# Fitting an antibody to a surface of arginines and hydrophobic patches

A surface that mixes arginines with hydrophobic side chains poses a chemical problem: a binder must cover the greasy patches without stranding the charges beside them. The target here, an MJ1316 RNA cyclic group end recognition domain-containing protein from Methanomicrobiales, offered such a surface across helices, strands and loops. All structures and outcomes below are model predictions, untested in the laboratory.

Target sequence: MRTSQALLLRYRHDPSFEFSRVLVTYVDRGAPGDLSSVGGGEIVRLGPGFFDVLREERAVTVPYHRIRRISYDGVVVWEKE

Starting antibody Fv: VH: QVQLVQSGGGLVKPGGSLRLSCAASGFNFSRYRMSWIRQAPGKGLEWVSDISFDGSRTEYADFVKGRLTISRDNVKNSMYLHMNSLRVEDTAVYYCARQDFSLDVWGQGTLVTVSA VL: EIVMTQSPGTLSLSPGETATLSCRASQMEDDPMLAWYQQRRGQAPRLLIYGTSGRYTDTPDRFRGSGSGTDFILTISRLEPEDFAVYYCQYETRDSITFGQGTKLEIK

Numbering runs sequentially along each chain, not by an antibody scheme. Each step was made on the best design so far and compared with it.

## The VL contacts and their neighbors

In step 1, VL Y50->W lowered predicted affinity. This framework tyrosine had rested against L9 and H13 on a target helix. With tryptophan, the complex could not be modelled reliably, perhaps because the larger ring did not fit.

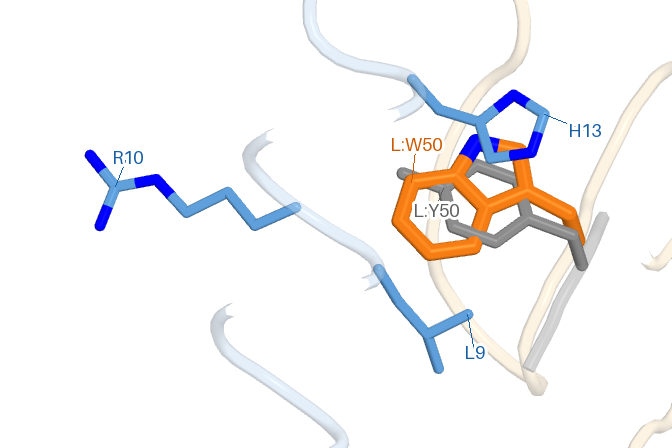
VL Y50->W near target L9, R10 and H13, with the old side chain gray, the new one orange and target residues blue. The close-ups each come from a single predicted structure, whose polar contacts are dashed; the text goes by what most predictions agree on, which may be fewer bonds.

Step 2 paired VL D31->G with VL G51->P and gave a poorer predicted binder. D31 had lain against target G49, while G51 grazed target M1 and L9. Glycine loosens a backbone and proline restricts it, but the uncertain structure implicated neither in particular.

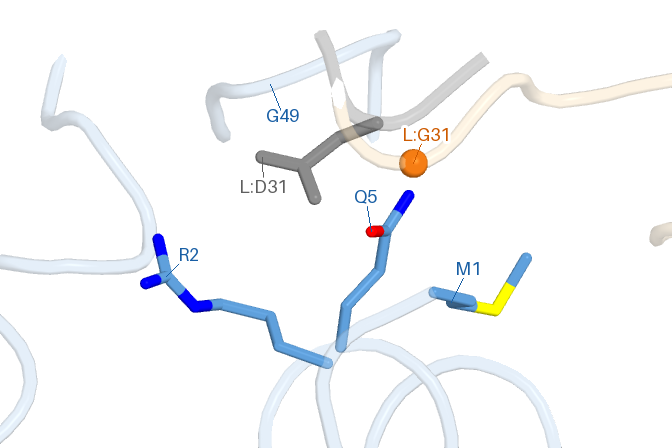
VL D31->G near target R2 and G49, with the variant laid onto the earlier design's pose.

The predicted effect of VL D31->Y with VL R94->M, in step 3, was negative. Both mutations removed charges, from residues touching target G49 and F50 respectively. No dependable model showed what replaced those contacts.

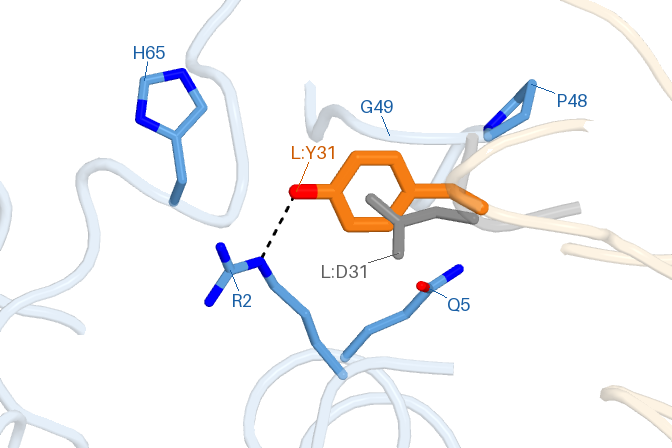
VL D31->Y near target R2, P48 and G49.

Step 4 combined VH F101->Y, VL Y50->L and VL R94->K, and predicted affinity fell. The original residues had covered target L9, H13, L46 and F50 between them. The variant's placement was doubtful, and the loss could not be assigned to any one mutation.

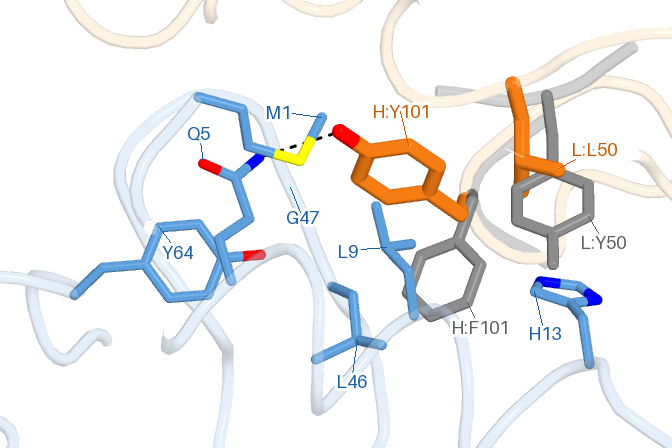
VH F101->Y and VL Y50->L near target L9, H13 and L46.

## The heavy-chain loops and the surrounding rim

VH R33->I with VH F101->L, in step 5, made a poorer predicted binder. R33 had sat against target R45, an awkward pairing of positive charges, and F101 against target L9 and L46. Removing that charge was not enough in this combination, whose structure remained uncertain.

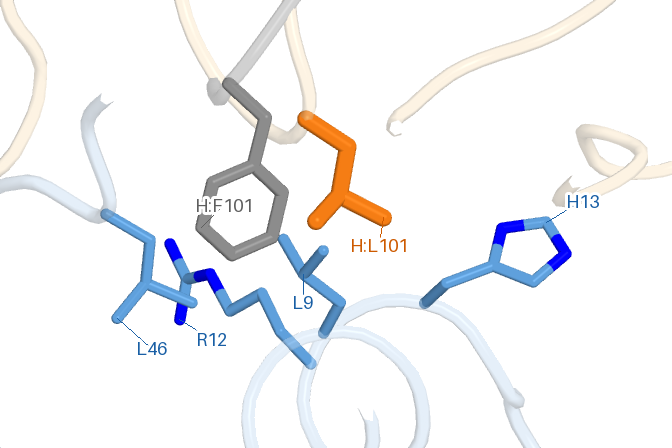
VH F101->L near target L9, R12, H13 and L46.

Step 6 tested VH F101->H alone, with a negative predicted effect. A more polar ring replaced the phenylalanine beside the two target leucines, but no trustworthy arrangement emerged to explain the result.

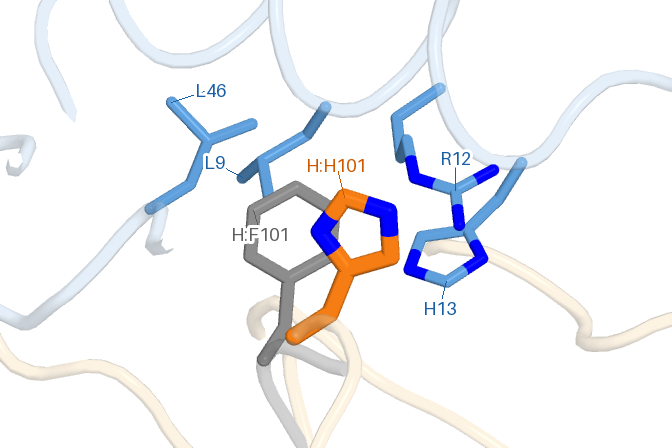
VH F101->H near target L9 and L46, with the variant laid onto the earlier design's pose.

Predicted affinity fell with step 7, VH F53->Y plus VL D31->E. F53 had contacted target V44, L54 and A59, and D31 target G49. Both replacements added bulk, though the model was too unsure to show any crowding.

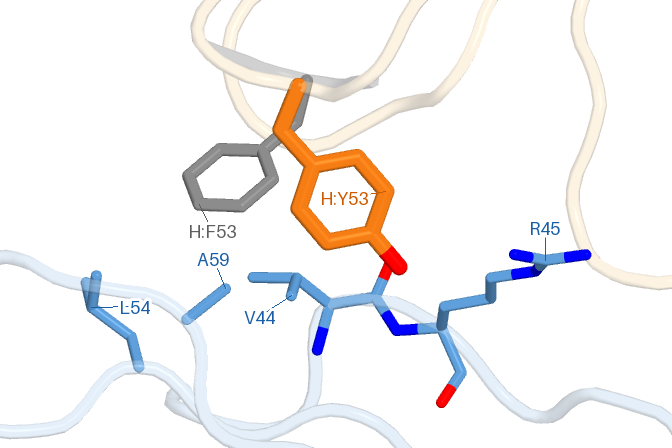
VH F53->Y near target V44, L54 and A59, with the variant laid onto the earlier design's pose.

VL Y56->D, in step 8, also lowered predicted affinity and left the docking uncertain. The tyrosine had only brushed target H13, so its contacts did not explain the loss.

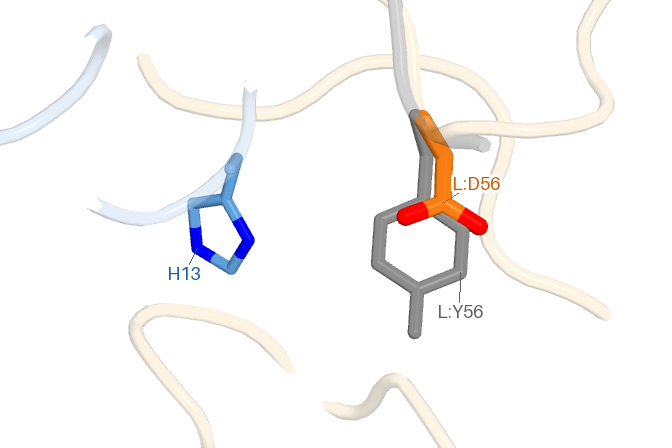
VL Y56->D near target H13, with the variant laid onto the earlier design's pose.

In step 9, VH F53->V raised predicted affinity greatly and became the best design so far. Valine, in CDR-H2, kept the contact with target V44 but gave up L54 and A59. Meanwhile, VH F101 gained contacts with target F19, I43 and R45. The smaller side chain probably let the antibody settle differently against the strand, so a mutation in one loop changed the reach of another.

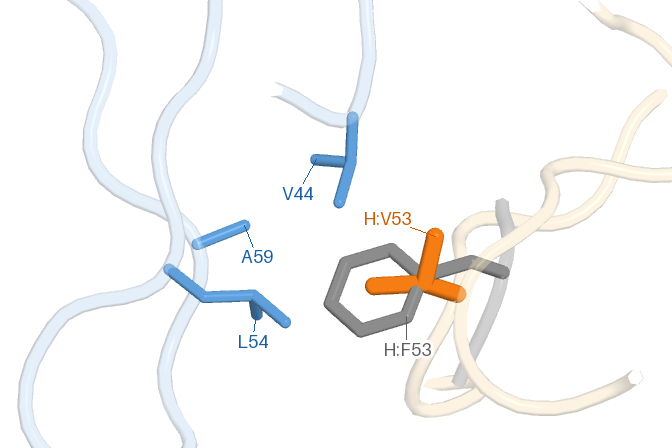
VH F53->V near target V44, L54 and A59.

## CDR-H3 and the loops beside it

Step 10, VH Q99->L, produced a far poorer predicted binder. The glutamine had no consistent target contact, and the variant could not be placed with confidence, leaving the cause unclear.

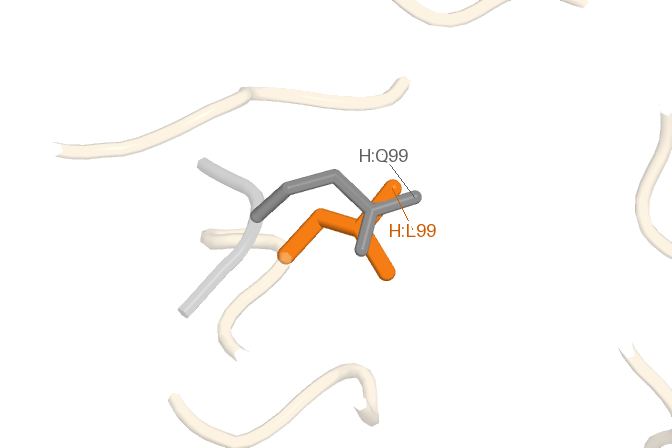
VH Q99->L, with no target residue close enough to be drawn.

Step 11 brought together VH R33->H, VH F101->S and VL P32->Y; predicted affinity rose, and all three were carried forward. H33 still lay against target R45, now without a full positive charge, and hydrogen-bonded to target D52. S101 traded broad packing for contact and a hydrogen bond with target H13. VL Y32 skimmed target Q5 and P48, where proline had skimmed M1 and Q5.

Elsewhere, VH R98 no longer sat near the like-charged target R12, VH D100 lost its packing against R12, and VL D30 lost a backbone hydrogen bond to target G49. Reduced repulsion may have helped, but no single mutation could take the credit.

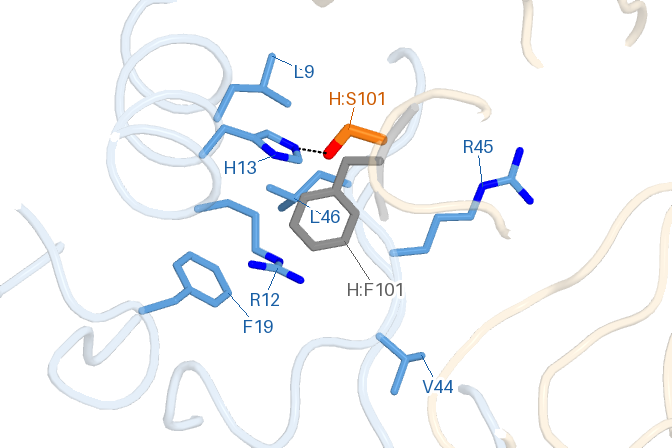
VH F101->S near target L9, R12, H13, R45 and L46.

VH D100->R, in step 12, left predicted affinity about level and was not kept. Aspartate had formed a salt bridge with target R12 and a backbone hydrogen bond to H13. Arginine put a like charge beside R12, yet packed against R12 and V44 and bonded backbone to backbone with target L46. VL M33 also reached target G47. These gains plausibly offset the lost attraction.

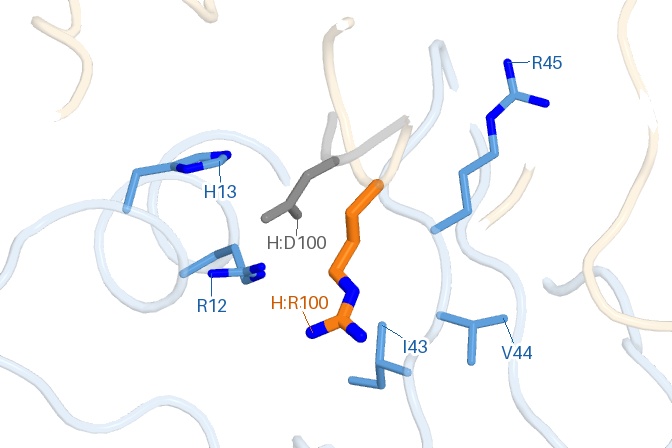
VH D100->R near target R12, H13, V44 and R45.

The predicted effect of step 13, VL M33->N, was positive, and asparagine was retained. Methionine had pressed against target L9 and P48, whereas asparagine only grazed them and Q5. VH S101 also lost its packing on target H13. The contacts did not explain this improvement.

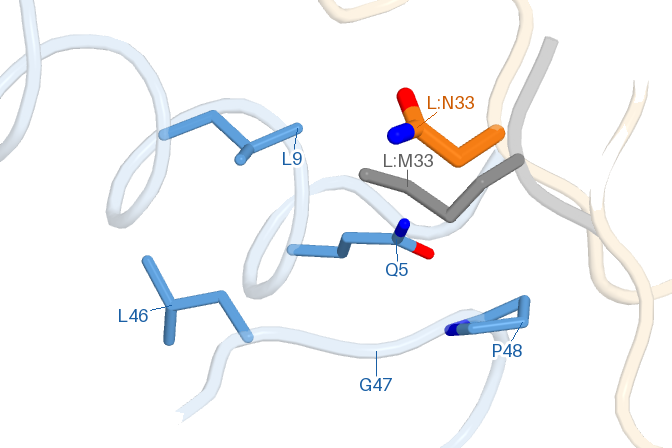
VL M33->N near target Q5, L9 and P48.

Step 14 combined VH V53->T, VH S101->Y and VL T93->Y, giving a poorer predicted binder. Y101, replacing a lightly engaged serine, hydrogen-bonded to target Q5 and covered L9, L46, G47 and P48. However, the antibody shifted: T53 lost valine's contact with target V44, and Y93 lost threonine's light touch on P48. VL T57 gained a hydrogen bond to the target H13 backbone, while VH R31 left target L54 and VL D31 left P48. More contact at one position had not ensured a better overall fit.

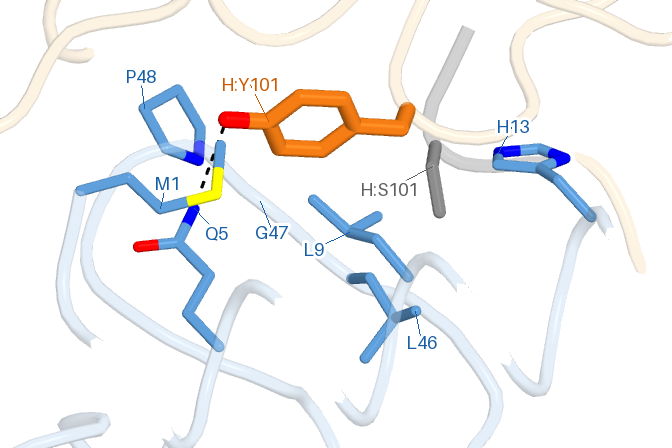
VH S101->Y near target Q5, L9, L46 and P48.

In step 15, VH Q99->L returned alongside VL Y56->F; predicted affinity rose, and both were kept. Q99 had by then been hydrogen-bonding to target R45, and leucine packed against that arginine instead. VH D100 and S101 gained backbone hydrogen bonds to R45, while D100 lost its bond to target H13 and VL D31 its packing on P48. F56, like the tyrosine, only brushed H13. The contrast with step 10 suggested that leucine's value depended on its surroundings, although the two mutations were not separated in this background.

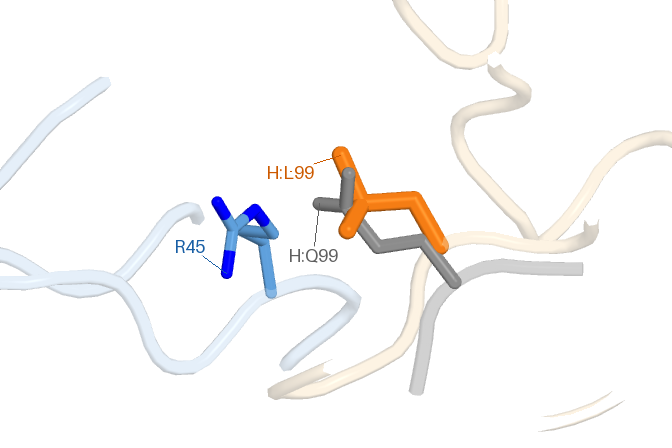
VH Q99->L beside target R45.

Step 16, VH D100->Y, made no appreciable predicted difference, so aspartate stayed. Tyrosine gave up the salt bridge to target R12 but packed against R12 and the I43 to L46 stretch. It kept the backbone hydrogen bond to R45 and added bonds to the I43 and L46 backbones. Packing and hydrogen bonding apparently substituted for charge pairing.

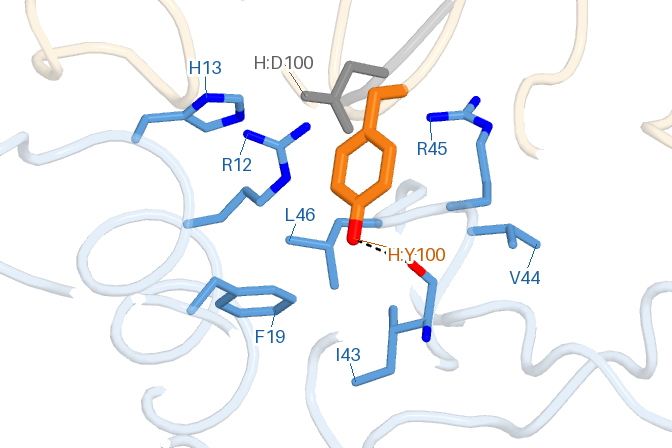
VH D100->Y near target R12, I43, V44, R45 and L46.

## The CDR-L3 contact

With VL R94->W, in step 17, predicted affinity fell. Arginine had lain against target F50; tryptophan touched G49, F50 and T61, but VH D54 lost contact with target R58. The bulky ring may have disturbed the fit nearby.

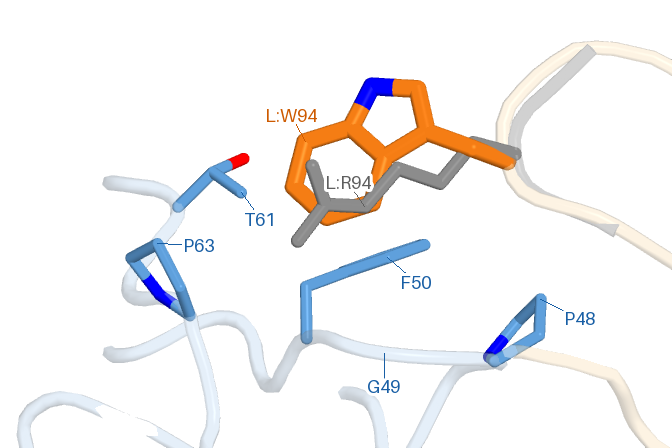
VL R94->W near target G49, F50 and T61.

## The interface as a whole

The best design overall came from step 15 and was a far better predicted binder than the start, with a confidently modelled interface. It carried VH R33->H, F53->V, Q99->L and F101->S, and VL P32->Y, M33->N and Y56->F.

Final design: VH: QVQLVQSGGGLVKPGGSLRLSCAASGFNFSRYHMSWIRQAPGKGLEWVSDISVDGSRTEYADFVKGRLTISRDNVKNSMYLHMNSLRVEDTAVYYCARLDSSLDVWGQGTLVTVSA VL: EIVMTQSPGTLSLSPGETATLSCRASQMEDDYNLAWYQQRRGQAPRLLIYGTSGRFTDTPDRFRGSGSGTDFILTISRLEPEDFAVYYCQYETRDSITFGQGTKLEIK

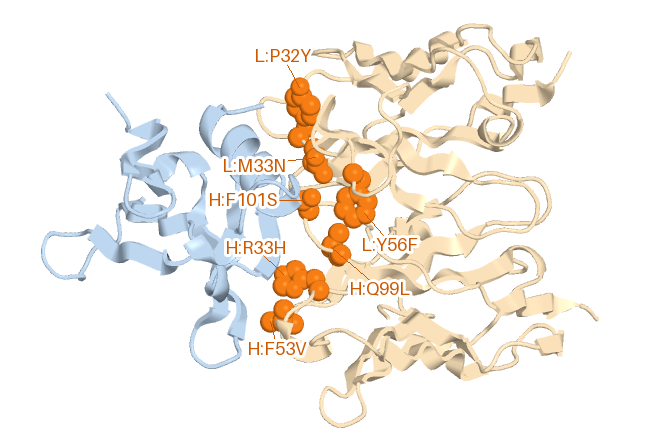
The final complex, with the target pale blue, the binder pale orange and side chains that differ from the start shown as orange spheres.

The predictions favored surrounding target R45 with packing from VH H33 and L99, backbone hydrogen bonds from VH D100 and S101, and a salt bridge from VL E92. Target V44 was best served by a small hydrophobic residue at VH 53, the clearest single gain. Target R12 paired with VH Y32 and D100, although arginine or tyrosine did about as well at position 100. Polar partners completed the rim: VH R31 for target E42, VH H33 and R57 for target D52, and VL D31 for target R2.

The models also favored keeping VL Y50 against target L9 and H13 and VL R94 against F50, with small polar residues at VL 33 and, in combination, VH 101. They argued against tryptophan at VL 50 or 94, aspartate at VL 56, and adding bulk merely to make more contacts.